Engineer: The target is a putative NudB-like dihydroneopterin triphosphate pyrophosphohydrolase from Pseudomonadota: MSDTVRRGERFVTRHAVRVILIDSNQSVLLLSTKDASNPDFIESWEVPGGGANPNESIHETAIREILEETGIKLTSDDLSNPLWKRDVLYSYRGERRLQHETICIAHINKSSPRLNLSGREPFETEDHQRYKWWSVKELQNTRATLYPKSLGTHITALINQKTVEEPIEIWD

The starting design is an 81-residue minibinder: SRRQRELRELIAPLQQWLPRYYAYLAALEAELRAAEVASGGDPDDPTVVNNKWHIEITEDNIVGATAILEDTIEELEELNQ

Predicted structure:
């Protein structure tokens, strides 16, 4: 029987943009959520970004979301054209979401800068969200859960501004 | 109904992309074979390890997409009765 599947959830489409931020050492910024109070919580390391507002361009979404999540100010000139367009299927807060996701890169002139995360909520009983600048080698060799799941496979191509053709990712 | 429209909107992209998933997997398998030859069969070669990981991820996505597609079609058919 499939009654344990998320059948019956409301289905919603959304559009999102992610930005692979690459520092002067060729390291990539990932953000993490960890919940030390829940031993079943699986930490994932995610490329920053988020949902588009109505009438936002891809670069406008990227600039806004990166500022909100990291404190890093980008301009459109810092951002690549889209390199990876994909769909992500996941469930969130009672909704089954089909996310049309566009991934760009941006190079920054600093070496693993400290981030201003003051726009993010610290949690009373949970670990604070963390960030790390990951080397390419770390991304390629890690068994940590990454978002995108195949980031390590594609990171060298993305840094060299080559497009990626992997079309979909499923999170159950 | 609204539910029926929602289900069709999920079905259509999965049906469109699923043949592409299989083609993509086949290309990855060919790349793995080439990497195995280039490395002299070293199972710890970084390219071989990365290609195997990518194949596993792609296979998992195909299984997931197929299961969702089948369940969604079944639900839609029940609603059409």
């Amino acid at each position: 029987m499939s009654d344990t599947v998320r059948r019956g959830e409301r289905f919603v489409t959304r559009h999102a943009v992610r930005v692979i931020l690459i520092d002067s050492n060729q390291s990539v910024l990932l953000l993490s959520t960890k919940d030390a109070s829940n031993p079943d919580f699986i930490e994932s390391w995610e490329v920053p970004g988020g949902g588009a507002n109505p009438n936002e361009s891809i670069h406008e979404t990227a600039i806004r979301e990166i500022l909100e999540e990291t404190g890093i100010k980008l301009t459109s000139d810092d951002l690549s054209n889209p390199l990876w367009k994909r769909d992500v299927l996941y469930s969130y807060r009672g909704e089954r979401r089909l996310q049309h996701e566009t991934i760009c890169i941006a190079h920054i002139n600093k070496s693993s800068p400290r981030l201003n995360l003051s726009g993010r909520e610290p949690f009373e009983t949970e670990d604070h969200q963390r960030y790390k600048w990951w080397s390419v080698k770390e991304l390629q060799n890690t068994r940590a859960t990454l978002y995108p799941k195949s980031l390590g496979t594609h990171i060298t191509a993305l840094i060299n501004q080559k497009t990626v053709e992997e079309p979909i990712e499923i999170w159950d | 109904s609204r539910r029926q429209r929602e289900l069709r909107e999920l079905i259509a992209p999965l049906q469109q992309w699923l043949p592409r998933y299989y083609a993509y997997l086949a290309a990855l398998e060919a790349e793995l074979r080439a990497a195995e030859v280039a490395s002299g069969g070293d199972p710890d070669d970084p390219t071989v390890v990365n290609n195997k990981w990518h194949i596993e991820i792609t296979e998992d996505n195909i299984v997931g997409a197929t299961a969702i597609l089948e369940d969604t079609i079944e639900e839609l058919e029940e609603l059409n009765q």

Where does it sit?

Analyst: Binder helix 1 lies against the target's Phe11, Leu98 and the loop from Glu166 to Ile168. Helix 2 meets the target's Arg143, Lys149, Thr153, Glu169, Ile170 and Arg7. All structures and binding effects here are computed, not measured, and may be mistaken.

Engineer: What does E6N do in helix 1?

Analyst: Computed binding is about the same, so the start remains the current lead. Binder Glu6 only grazes target Phe11, while asparagine rests against it. Elsewhere, binder His54 gains contact with target His154, but a hydrogen bond and a salt bridge disappear, so the changes may cancel.

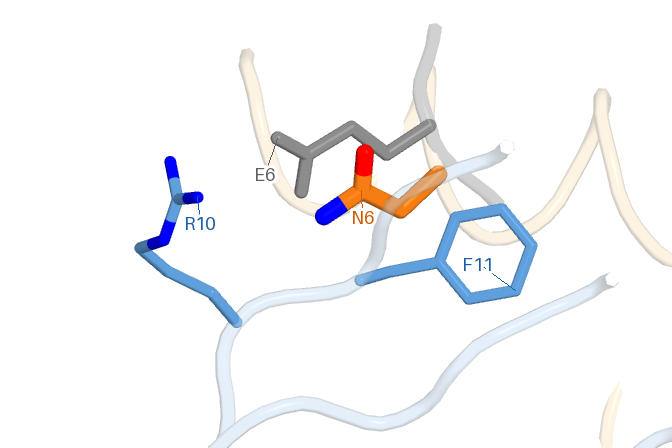
E6N near target Arg10 and Phe11, with the old side chain gray, the new one orange and target residues blue. These views use one predicted model apiece and draw its polar contacts as dashes; the discussion ignores those that don't recur across predictions.

Engineer: And E9W/L10M/L14F?

Analyst: This mutant underperforms in silico and is dropped. Binder Leu10 sat against target Phe11, while Glu9 skimmed that ring and Leu14 skimmed target Leu89 and Ile168. The mutant cannot be placed reliably, so crowding by the new aromatic rings is only a guess.

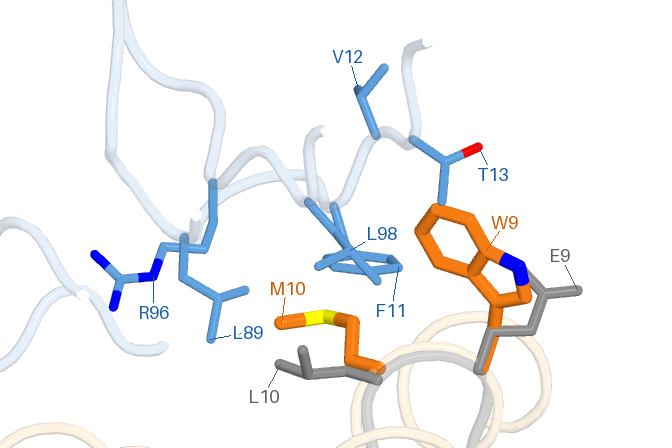
E9W and L10M laid onto the earlier pose, near target Phe11, Leu89, Arg96 and Leu98.

Engineer: What about W53K in helix 2?

Analyst: Computed binding goes up, making this the current lead. Binder Trp53 leaned on target Arg143, whereas lysine finds no lasting partner. The contacts don't explain the gain, though a flexible, charged side chain may suit this spot better than a bulky ring.

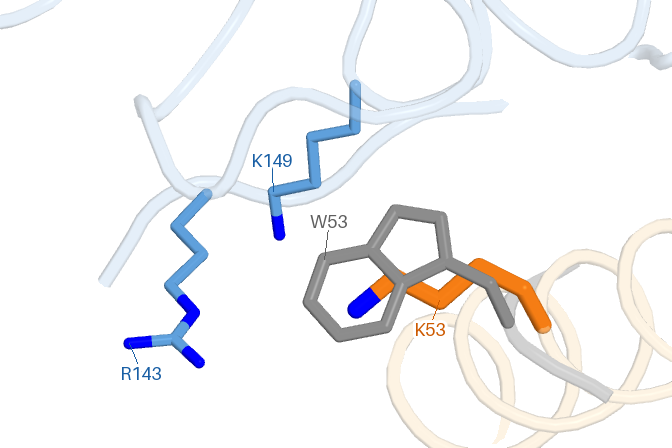
W53K beside target Arg143 and Lys149.

Engineer: Suppose we add N50L/N61I.

Analyst: It is expected to be a far weaker binder and is discarded. Binder Asn50 touched target Thr153, and Asn61 hydrogen-bonded to the target backbone at Ile168 and Ile170. An isoleucine side chain cannot make those bonds, a plausible cause, but the mutant has no dependable pose and the replacements come together.

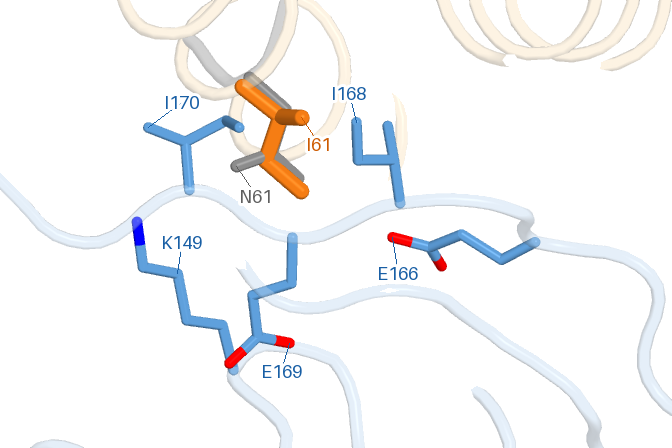
N61I laid onto the earlier pose, near target Lys149, Ile168, Glu169 and Ile170.

Engineer: How does L10Q/T72W fare?

Analyst: It performs about level in silico, so the current lead stays. At binder position 10, glutamine keeps leucine's contact with target Phe11 but loses Leu89. Binder Trp72 reaches Phe11 where threonine had no stable partner, and binder Arg3 and Leu7 join it. Extra packing around that ring may offset the loss.

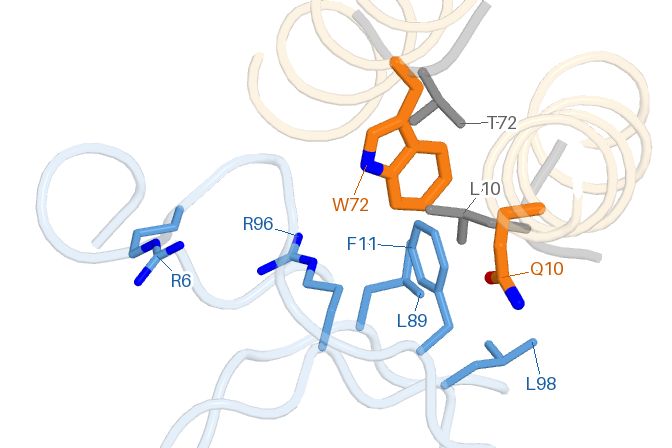
L10Q and T72W with target Arg6, Phe11, Leu89, Arg96 and Leu98.

Engineer: What happens with R3Q/P13Y?

Analyst: Computed binding goes up sharply, and both replacements enter the current lead. Binder Pro13 hardly reached target Leu98; tyrosine lies against Leu98 and Ile168 and hydrogen-bonds to target Asp87. Binder Gln3 gives up arginine's bonds to the target backbone, while binder Glu6 gains a salt bridge to target Arg10 and a hydrogen bond to Phe11's backbone. Tyrosine probably fills unused space, and removing proline may steady helix 1, but neither replacement is tested alone.

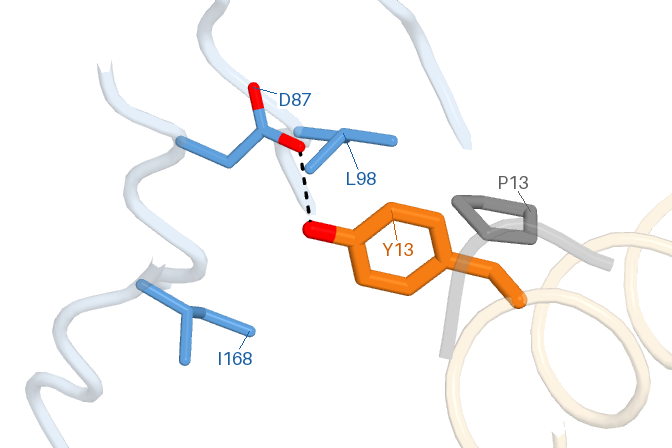
P13Y among target Asp87, Leu98 and Ile168.

Engineer: And next door, L14M?

Analyst: The mutant underperforms in silico, so Leu14 stays. Both side chains contact target Leu89, but binder Glu9 slips off target Phe11. Branched leucine may fit here better than the more flexible methionine.

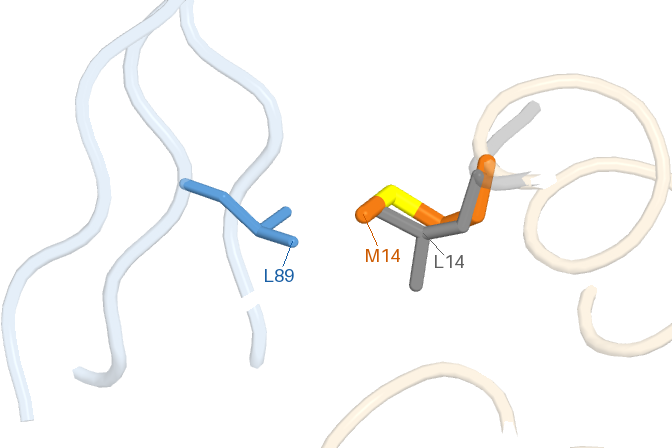
L14M beside target Leu89.

Engineer: What does Y21L do?

Analyst: It is expected to be a stronger binder and becomes the current lead. Binder Leu21 keeps tyrosine's packing against target Pro167 and Ile168 while giving up hydrogen bonds to Glu166 and the Ile168 backbone. This suggests that a compact hydrophobic fit matters more here than those bonds, which must compete with water.

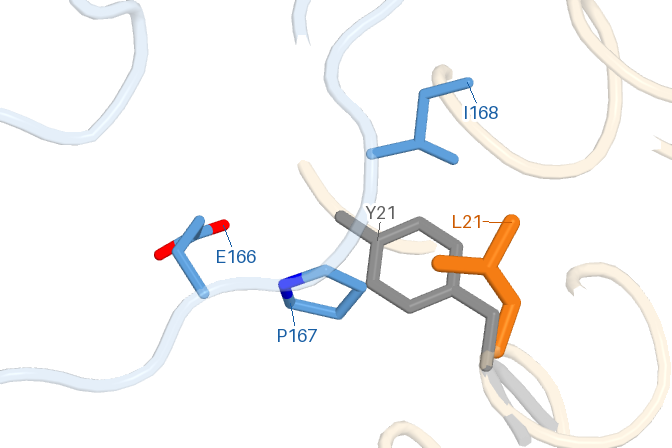
Y21L against target Glu166, Pro167 and Ile168.

Engineer: How about E6L/E74L/E78D?

Analyst: Computed binding goes down, and none is kept. Binder Leu6 still touches target Phe11 but loses the backbone bond and the salt bridge to target Arg10. On helix 2, Leu74 loses a salt bridge to target Arg7, while Asp78 retains one. Removing acids beside these arginines is the likely cost.

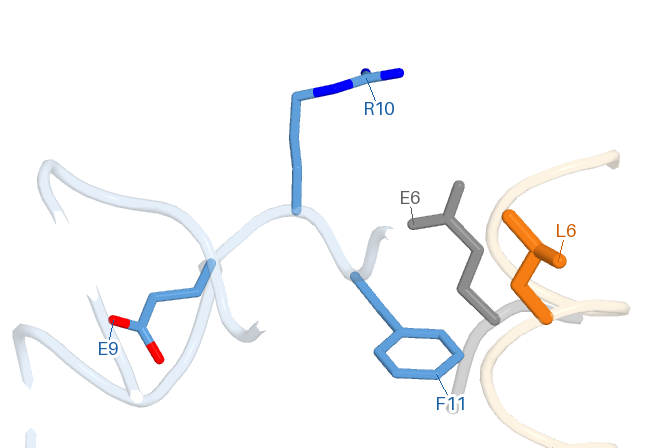
E6L near target Glu9, Arg10 and Phe11.

Engineer: And E6F/E9Y/A65G?

Analyst: This is expected to be a weaker binder, so the current lead holds. Binder Phe6 and Tyr9 both meet target Phe11, yet Glu6's polar bonds are gone. Binder Gly65 loses most of alanine's contact with target Ile170, and glycine can also loosen a helix. Any of these could contribute.

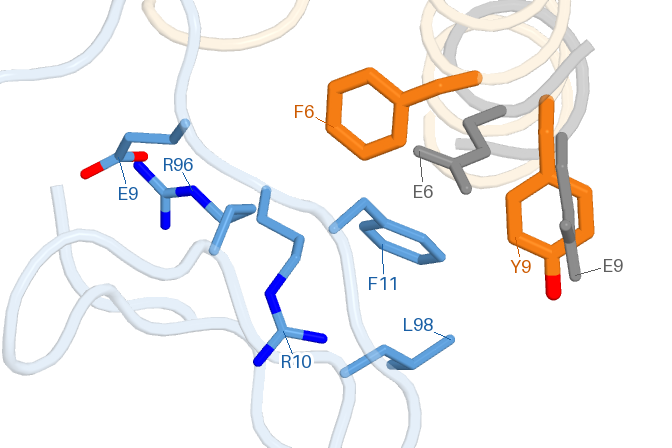
E6F and E9Y near target Arg10, Phe11, Arg96 and Leu98.

Engineer: What about E6T alone?

Analyst: It underperforms in silico, so binder Glu6 stays. Threonine touches target Phe11 but bonds to neither its backbone nor Arg10, and binder Arg2 also leaves Arg10. Glutamate's charge and reach appear to matter. E6N may have been harmless because Glu6 made neither bond in the starting design.

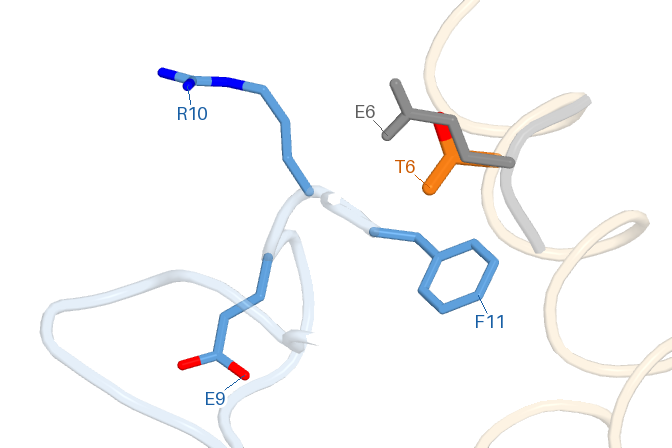
E6T with target Glu9, Arg10 and Phe11.

Engineer: What comes of W17Q/N50L/E78Q?

Analyst: The mutant outperforms the current lead in silico and takes its place. Binder Gln17 keeps tryptophan's contact with target Ile168 but not Pro167, and Gln78 loses the salt bridge to target Arg7. Binder Leu50 trades a backbone hydrogen bond at target Thr153 for packing across Thr153 and Gln140, while binder Lys53 now bonds to target Thr142's backbone. That broader packing may help, though no replacement is isolated. With N50L tolerated here, N61I looks the likelier cause of that pair's decline.

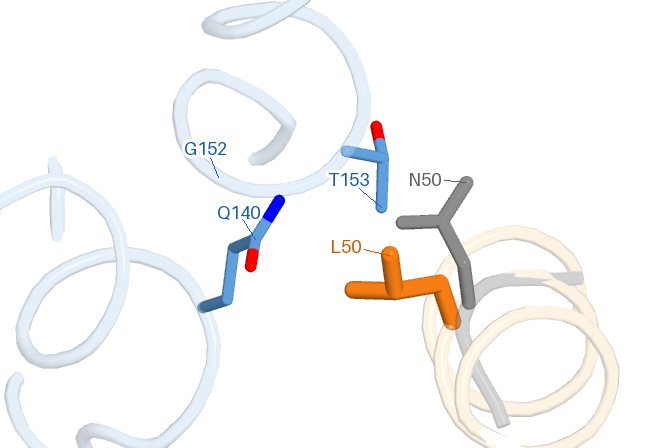
N50L beside target Gln140, Gly152 and Thr153.

Engineer: How does L14V/Y24F compare?

Analyst: Computed binding hardly moves, and neither is carried forward. The shorter binder Val14 only brushes target Leu89, while Phe24 lies against target Glu166 and Pro167 as tyrosine did. The hydroxyl seems dispensable.

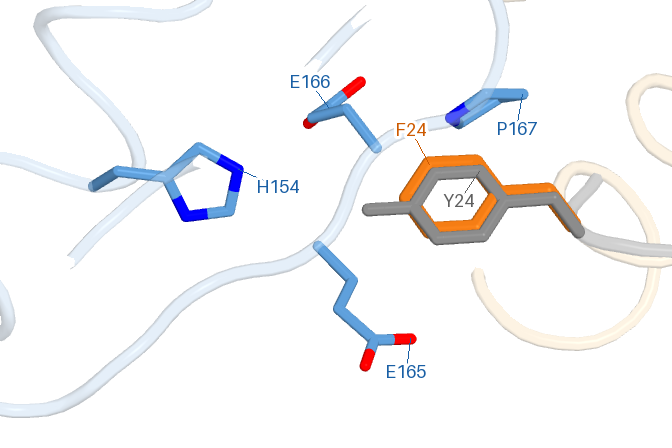
Y24F near target His154, Glu165, Glu166 and Pro167.

Engineer: And Q17I/Y24Q/L50F?

Analyst: Computed binding goes down, so the mutant is set aside. Binder Ile17 and Phe50 keep their predecessors' partners, but Gln24 exchanges ring packing on target Glu166 and Pro167 for a hydrogen bond to Glu166. Binder Leu21 also leaves Pro167, and Asn61 loses a bond to target Lys149. Uncovering the proline may be costly, though the three effects cannot be separated.

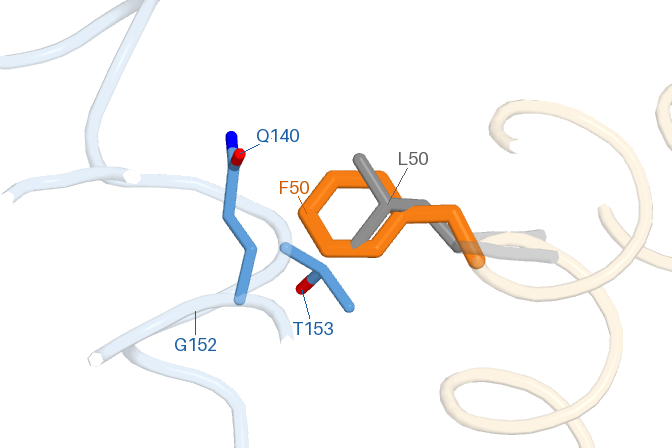
L50F beside target Gln140, Gly152 and Thr153.

Engineer: What does the reversal Q78E do?

Analyst: It is expected to bind about equally well, so Gln78 stays. Glutamate restores the salt bridge to target Arg7, while binder Leu50 loses contact with target Thr153. That bridge seems to offer little net benefit.

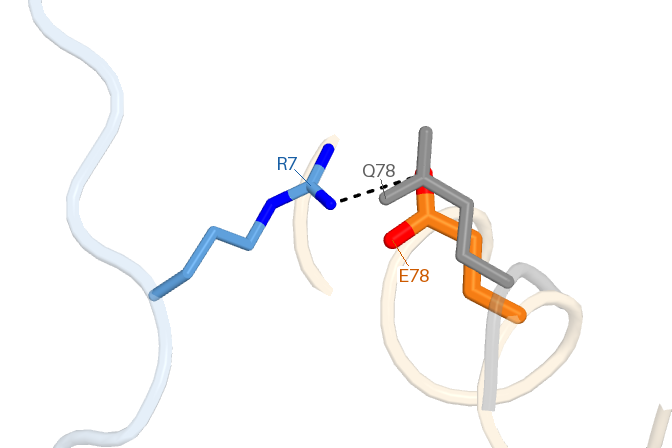
Q78E beside target Arg7.

Engineer: Which design is best overall?

Analyst: The one carrying R3Q/P13Y/W17Q/Y21L/N50L/W53K/E78Q: SRQQRELRELIAYLQQQLPRLYAYLAALEAELRAAEVASGGDPDDPTVVLNKKHIEITEDNIVGATAILEDTIEELEQLNQ

It is expected to be a far stronger binder than the start, and its interface is predicted with confidence.

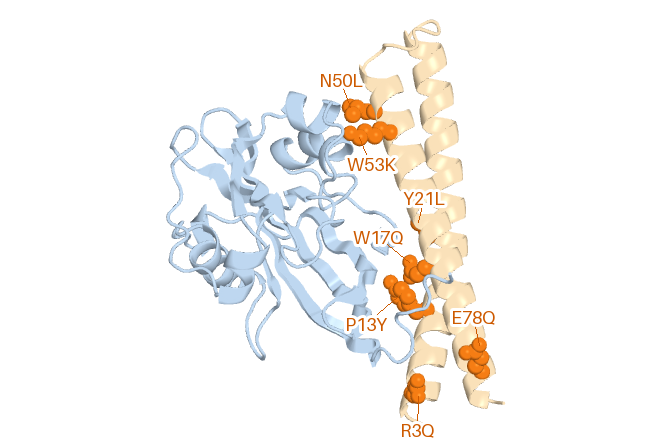
The final complex, with the target pale blue, the binder pale orange and side chains that differ from the start as orange spheres.

Engineer: So what does this target want from a binder?

Analyst: On helix 1, the predictions favor glutamate at position 6 for target Arg10 and the Phe11 backbone, leucines at 10 and 14 near target Leu89, and tyrosine at 13 spanning target Asp87, Leu98 and Ile168. Around target Pro167, they favor leucine at binder position 21 and an aromatic ring at 24.

On helix 2, the favored design has Leu50 against target Gln140 and Thr153, lysine rather than tryptophan at 53, Asn61 bonding to target Lys149 and the Ile170 backbone, and Ala65 against Ile170. Binder His54, Ile57, Ile68 and Glu75 also make contact but are never varied, while position 78 accepts glutamate or glutamine.

The predictions argue against removing binder Glu6's charge once it is paired, and against methionine at 14. Less certainly, since the evidence comes from combined replacements, they disfavor isoleucine at 61, glycine at 65, glutamine at 24, and large aromatics at 9 and 14 together.